The target is a winged helix-turn-helix transcriptional regulator from an Acidimicrobiia bacterium.

Target sequence: MDLVAVFPPHARPGVTDALLESGFRPVPVTSAEDVVDSQPGEGWALLLLDLMDDAPKALEIGDEVARLTGIPVLAICQDSQMDAIVEADFLTDFLIDDGPNRELEVRLHRIAGSDDGAPGVEIISHKDLVLNLGTYQGAIGGVPVDLTFMEYELLRFFVTNPGRVWSREQILSKVWGYDYYGGSRTVDVHVRRLRVKLGEERASWISTVRSVGYRFS

Starting minibinder: GFTRRHRRGLRRLRRLFERQRDRFDEDVRERFFRGHRAVRTSPDPAGRIRAAWRLLVRALRRQ

Folding the sequences together gives this model.
Amino acid sequence: MDLVAVFPPHARPGVTDALLESGFRPVPVTSAEDVVDSQPGEGWALLLLDLMDDAPKALEIGDEVARLTGIPVLAICQDSQMDAIVEADFLTDFLIDDGPNRELEVRLHRIAGSDDGAPGVEIISHKDLVLNLGTYQGAIGGVPVDLTFMEYELLRFFVTNPGRVWSREQILSKVWGYDYYGGSRTVDVHVRRLRVKLGEERASWISTVRSVGYRFS
Amino acid sequence: GFTRRHRRGLRRLRRLFERQRDRFDEDVRERFFRGHRAVRTSPDPAGRIRAAWRLLVRALRRQ
Repeated sequence: MDLVAVFPPHARPGVTDALLESGFRPVPVTSAEDVVDSQPGEGWALLLLDLMDDAPKALEIGDEVARLTGIPVLAICQDSQMDAIVEADFLTDFLIDDGPNRELEVRLHRIAGSDDGAPGVEIISHKDLVLNLGTYQGAIGGVPVDLTFMEYELLRFFVTNPGRVWSREQILSKVWGYDYYGGSRTVDVHVRRLRVKLGEERASWISTVRSVGYRFS
Repeated sequence: GFTRRHRRGLRRLRRLFERQRDRFDEDVRERFFRGHRAVRTSPDPAGRIRAAWRLLVRALRRQ
């Protein structure tokens, strides 16, 4: 049964029953910390906010959880609260509690059934190189290659940007980040490490363009 | 073993990391990366996912 974090923790019986009937296990939470720090190993399907009680606190918790983690947030509200809903741009969805219907069940399954914001791009490849973006694993000719995080990130950058020549400064900014204070020689070190791990036959995929930078092909 | 529900946990874990990646230092990034790759073959996938999640959250709170 998929887990749904529920605020407030003493959720109305109608909400609890609807979750159970829809195939979800409600887990009461009292704070954003309860959601963020204590994620179950299977992951939260979503955070459900019942705005019938203490709506300002509920929205505050939802905002923090969504902004920090990206966990989907669904709100149950009254029509009179629509101005607050309009401003709550962090919400994945909402519904108005205006009587018994199957709307909650439909929205629960749509949110839980979607790939939670990650597009279905799982695999990228170049010749016999395969990178699995979901698992951070790479293989060459079907044989796993042991990459460090930055080696993996640099290789992913090259595979997704073939043919273009990138300066060391551009690569540093794109792969290490705008505020990285290390020197551009970090790029050279990692290119060398990648070439070793790619092997002799494939090292030429990363071409040095004299006085300019690197190109992947 | 590793189940469909563990896949959601891994996606949530990866999403947390990617949304906040610039806030983690290189040591945290490398530890996360190694841990995340190991989940599918772990005898305790849920435990590994929880540990990796705590690693990231603690790193974020120290800032």

All structures and binding effects described here are predicted by computation, not measured in a laboratory.

## Binder positions 33 and 49

Can a variant with F33->M and I49->V out-bind the starting design? No, it is predicted to fall short. The binder's F33, in helix 2, lies against target Y136, T148, F149 and Y152, while its I49, in helix 3, touches target G41. The variant cannot be placed reliably. That largely aromatic patch may prefer a ring to methionine, but either substitution could be responsible.

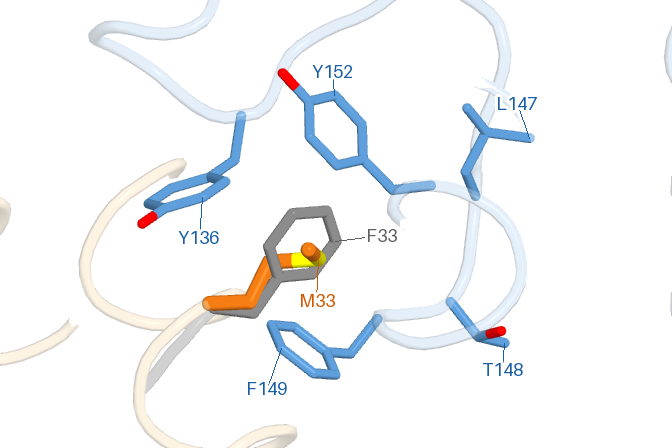
F33->M near target Y136, T148, F149 and Y152, with the old side chain gray, the new one orange and target residues blue. Here and below, any dashes link polar atoms that lie close in one sampled model; only those that persist from model to model count as bonds in the text.

## Binder positions 8 and 21

After R8->F and R21->A, does the binder attach better? No, it is expected to attach less well. These helix 1 arginines form salt bridges, R8 with target D2 and R21 with target E153. No dependable bound structure emerges, plausibly because neither replacement can pair with an acid.

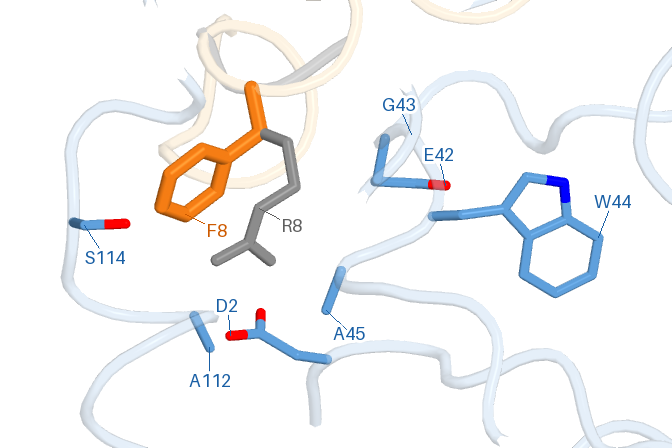
R8->F, overlaid on the earlier design's pose, near target D2, E42 and A45.

## Binder positions 19 and 29

If we introduce R19->G and R29->Q, does binding go down? No, predicted binding goes up, and this variant becomes the working design. R19 in helix 1 only grazes target residues 66 to 70, and glycine makes no lasting contact. In helix 2, Q29 rests against target F149 as the arginine did. Elsewhere, the binder's R14 gains a salt bridge to target E122, while R11 loses one to target D116. These shifts offer no clear explanation.

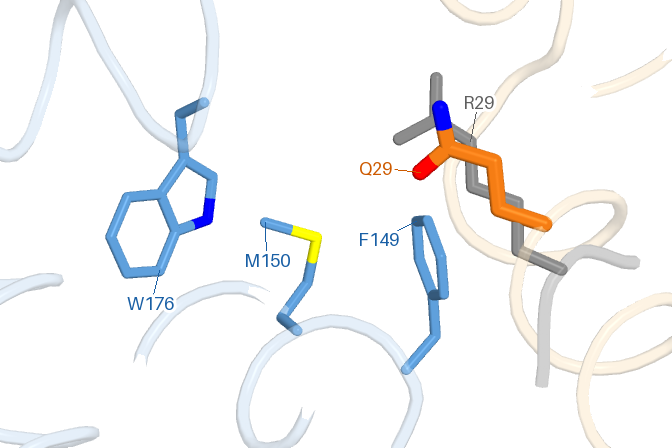
R29->Q near target F149, M150 and W176.

## Binder positions 19 and 57

Is the variant with G19->R and V57->T a weaker or stronger partner? Stronger, the prediction suggests, and both substitutions are kept. The restored R19 just brushes target G70, and T57 in helix 3 keeps valine's contact with target V36. Arginine favors a helix more than glycine does, which might help, though its effect cannot be separated from threonine's.

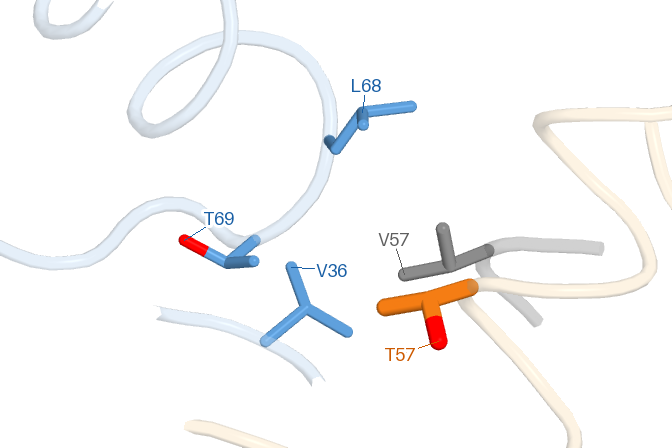
V57->T near target V36, L68 and T69.

## Binder positions 8 and 30

How do R8->K and E30->S affect the bound state? It is greatly destabilised in the model, with no trustworthy placement. R8 pairs with target D2 and touches target A45 and D115. E30, in helix 2, touches target T148 and hydrogen-bonds to the backbone of target F149. Lysine keeps the charge but lacks arginine's broad bonding tip, and serine has less reach than glutamate. Either could matter.

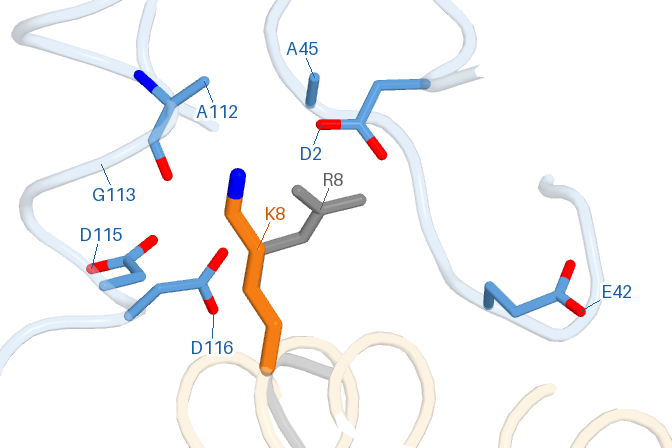
R8->K, overlaid on the earlier design's pose, near target D2, A45 and D115.

## Binder position 37

Is binding gained or reduced with R37->Q? Gained, by prediction, and Q37 joins the working design. The arginine in helix 2 pairs with target D146 and bonds to the backbone of target L147. Glutamine instead makes backbone hydrogen bonds with target Y136 and Q137, while the binder's R34 takes over the bond to target L147. A neutral amide seems to suit this strand, with a neighbour covering part of arginine's role.

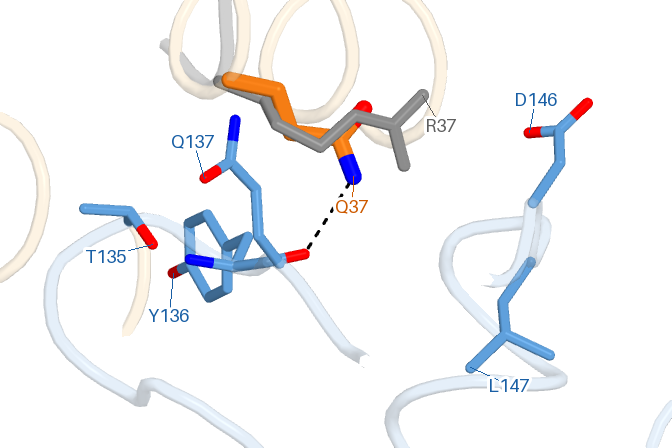
R37->Q near target Y136, Q137, D146 and L147.

## Binder positions 15 and 61

Can the variant with R15->Q and R61->K out-bind the working design? Yes, it is computed to do so, and both substitutions carry forward. R15 in helix 1 has no persistent contact at this stage, whereas Q15 hydrogen-bonds to the backbone of target G70. At the end of helix 3, K61 keeps arginine's salt bridge to target D37 and adds one to target E33. Either new polar contact may contribute.

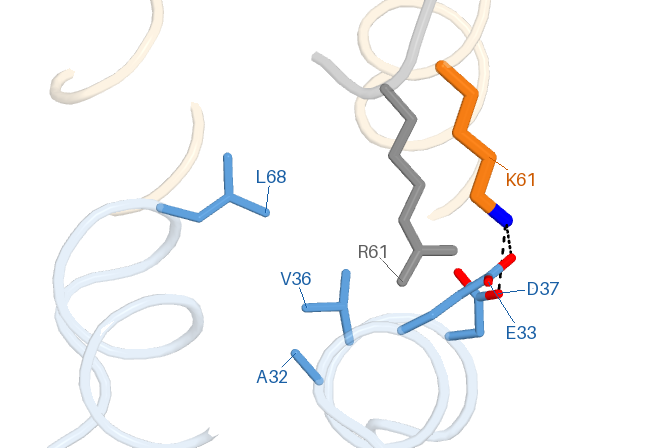
R61->K near target E33, V36 and D37.

## Binder position 30

Does the binder attach better after E30->D? No, modelled attachment is weaker. Aspartate keeps the hydrogen bond to the backbone of target F149 but loses contact with target T148. Since the charge is unchanged, glutamate's extra length probably matters.

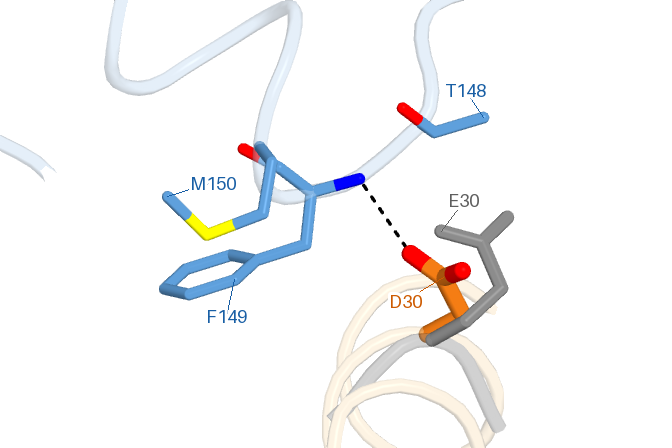
E30->D near target T148, F149 and M150.

## Binder position 5

With R5->F, does binding go down? Yes, it is predicted to drop sharply. R5, early in helix 1, only skims target E42, while phenylalanine lies against target M1 and E42. Farther along, the binder's Q15 and R19 lose bonds to the backbone of target G70 and A66. This acidic neighbourhood may favor a positive charge over a hydrophobic ring, even without close contact.

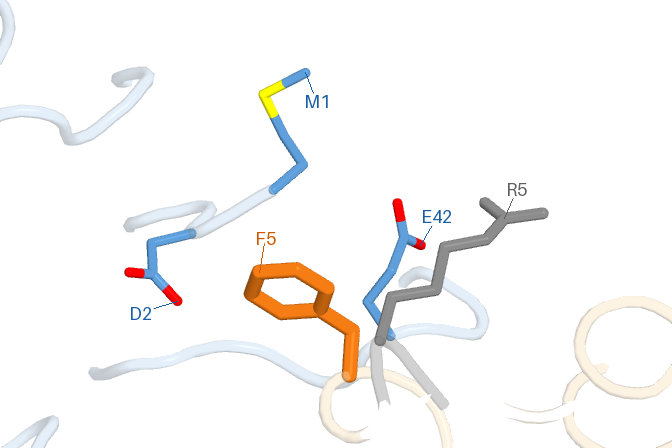
R5->F near target M1, D2 and E42.

## Binder positions 25 and 37

Do D25->S and Q37->R make a weaker or stronger partner? Apparently neither in the model, so the working design stays. Position 25, in a loop, holds no steady contact with either side chain. R37 regains its links to target D146 and L147 but gives up the bond to the backbone of target Y136. Glutamine's earlier advantage may therefore depend on context, or be offset here by S25.

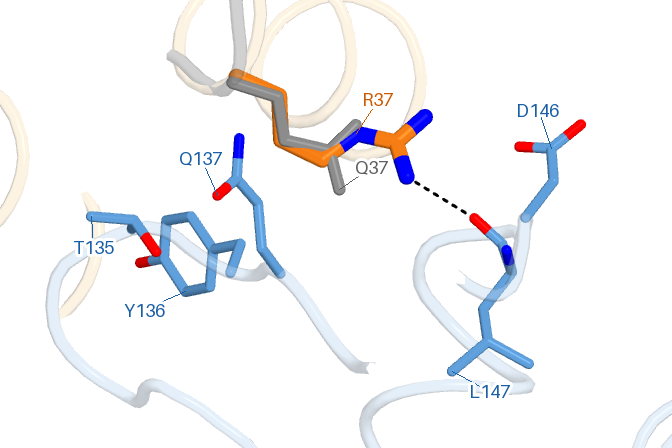
Q37->R near target Y136, Q137, D146 and L147.

## Binder position 53

What does W53->F do to the bound state? It is predicted to destabilise it. In helix 3, tryptophan spans target V36, Q39 and T69 and hydrogen-bonds to the backbone of that valine. Phenylalanine touches only target Q39. Its smaller ring has no NH donor, so both reach and bonding likely suffer.

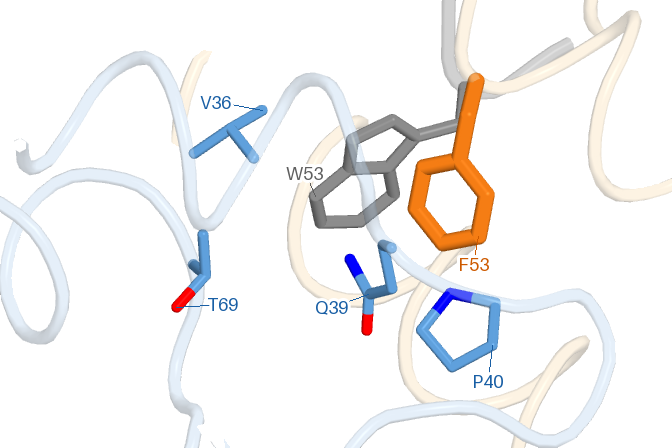
W53->F near target V36, Q39 and T69.

## Binder positions 21 and 46

Is binding gained or reduced with R21->E and A46->Q? Greatly reduced, according to the calculation. R21 pairs with target E153 despite lying near the positive target R156, whereas E21 sets one acid beside another. Q46 in helix 3 adds a hydrogen bond to target E42, which alanine cannot form. Charge repulsion is the likelier cause, though it is not tested alone.

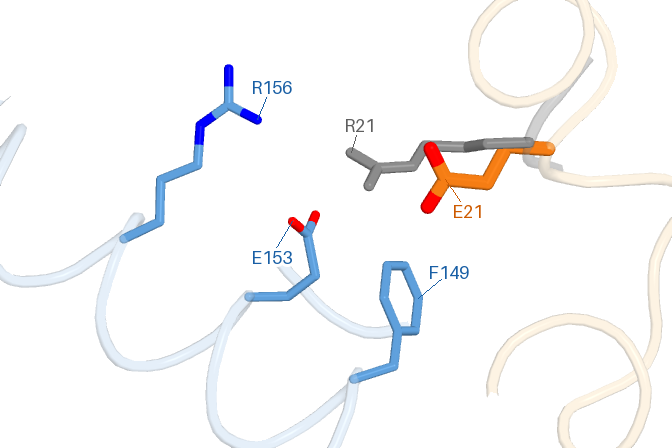
R21->E near target F149, E153 and R156.

## Binder positions 12 and 19

Can a variant with R12->E and R19->Q beat the working design? No, it is expected to fall far short. R12 in helix 1 bonds to the backbone of target W44 and A45 and pairs with target D115. R19 now bonds to the backbone of target A66 and R67. E12 makes only glancing contact and Q19 none that persists, suggesting that long hydrogen-bond donors suit these sites.

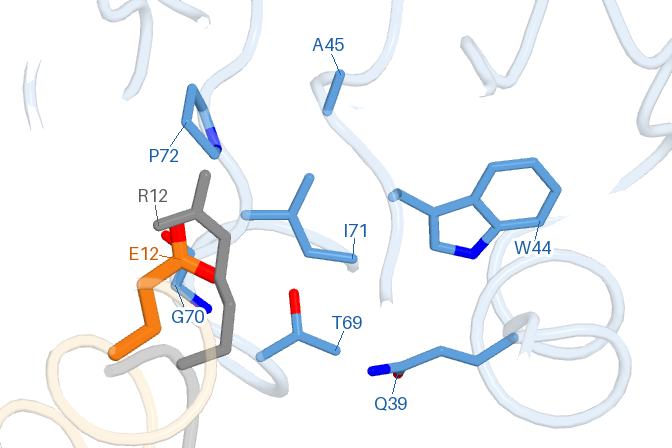
R12->E near target Q39, W44, A45 and I71.

## Binder position 50

Does R50->Y help the binder attach? No, it attaches much less well in the prediction. Both side chains, in helix 3, only skirt the target around Q39 and G41. Elsewhere, the binder's L16 loses contact with target T69, and R19 loses its bond to target A66. The local contacts do not explain so large a drop.

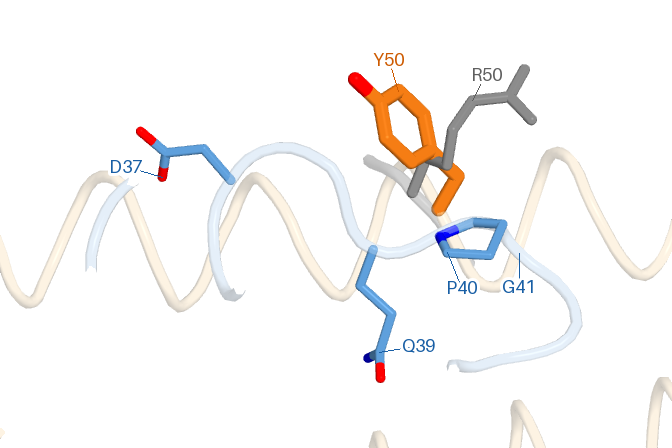
R50->Y near target D37, Q39, P40 and G41.

## Binder positions 20 and 34

If we make Q20->Y and R34->E, does binding go down? Yes, computed binding falls steeply. Q20 in helix 1 bonds to the backbone of target R67 and L68, and tyrosine keeps only the latter bond. In helix 2, R34 pairs with target D146, while E34 has no lasting partner. The lost bond and the reversed charge could both contribute.

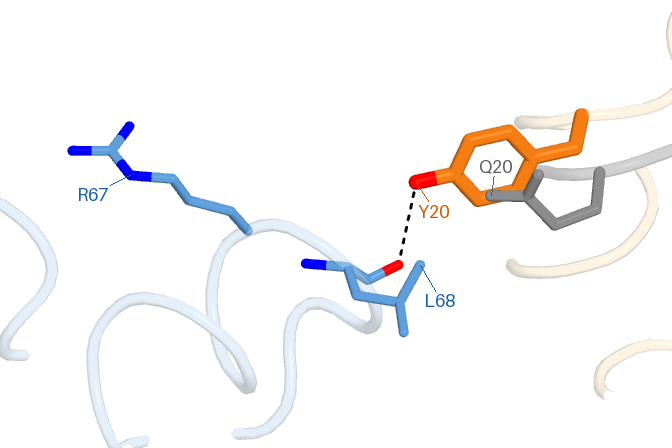
Q20->Y near target R67 and L68.

## Binder positions 16 and 18

Is the variant with L16->Y and E18->P a weaker or stronger partner? Much weaker, the model suggests, and its placement is uncertain. L16 nestles against target L68 and T69, and E18 hydrogen-bonds to target Y136. Tyrosine may crowd the first site, while proline cannot make glutamate's side-chain bond and could distort helix 1.

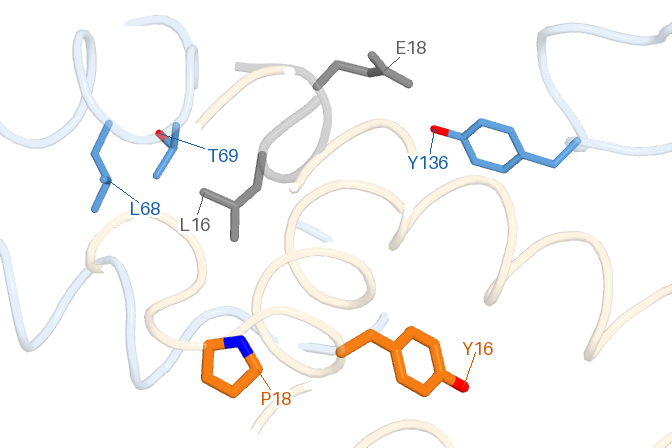
L16->Y and E18->P, overlaid on the earlier design's pose, near target L68, T69 and Y136.

## Binder positions 12 and 53

How does the bound state respond to R12->I and W53->M? It is strongly destabilised in the prediction. I12 touches target Q39, G43 and I71 but lacks arginine's hydrogen bonds and salt bridge. M53, like F53, retains only the contact with target Q39. Hydrophobic contact alone seems a poor replacement for these polar links.

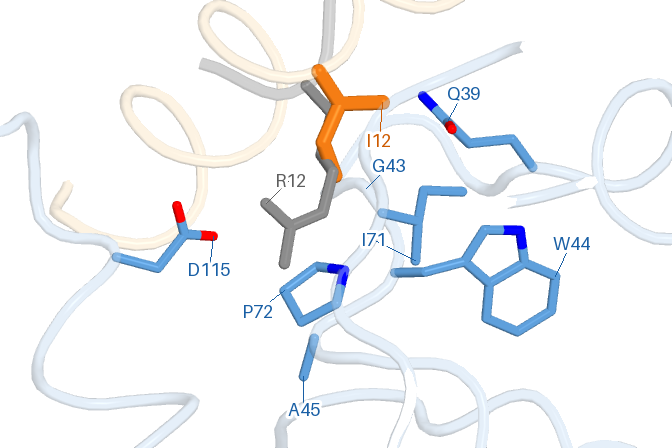
R12->I near target Q39, G43, W44, A45, I71 and D115.

## Binder positions 17 and 26

Is binding gained or reduced with F17->W and E26->D? Neither; predicted binding is about the same, and the working design stays. Either ring at position 17 in helix 1 rests against target F149. In helix 2, D26 loses only glutamate's faint contact with target W176 and Y180. Both sites appear to tolerate these similar replacements.

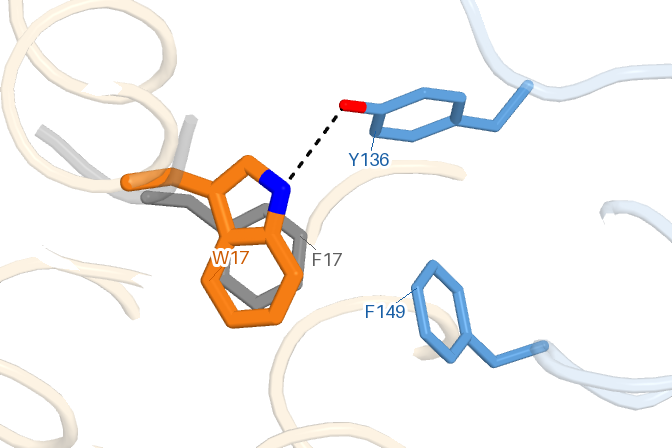
F17->W near target Y136 and F149.

## What the predictions favor

The best design carries R15->Q, R29->Q, R37->Q, V57->T and R61->K. It is predicted to bind far better than the start, with a confidently modelled interface.

Final sequence: GFTRRHRRGLRRLRQLFERQRDRFDEDVQERFFRGHQAVRTSPDPAGRIRAAWRLLTRALKRQ

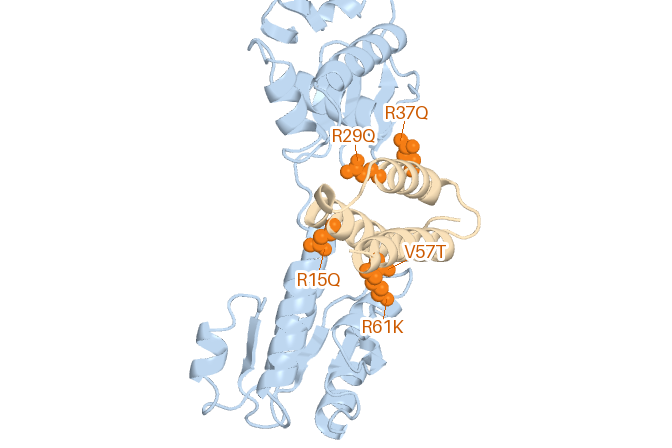
The final complex, with the target pale blue, the binder pale orange and side chains that differ from the start as orange spheres.

The predictions favor arginine at binder positions 8, 12, 21 and 34, facing target D2, D115, E153 and D146, and lysine at 61 beside target E33 and D37. Hydrogen-bond donors at binder positions 12, 15, 19, 20 and 37 suit the target's exposed backbone. Much of this evidence comes from paired substitutions, so individual roles are inferred.

Aromatic rings at binder positions 17 and 33 suit the patch around target F149, and L16 fits against target L68 and T69. Single substitutions support keeping the binder's W53, for its breadth and its bond to target V36, and E30, for its reach to target T148.

The predictions discourage reversing charges that face target acids, putting proline within helix 1, and swapping the binder's R5 or R50 for an aromatic residue, however lightly those arginines seem to touch the target.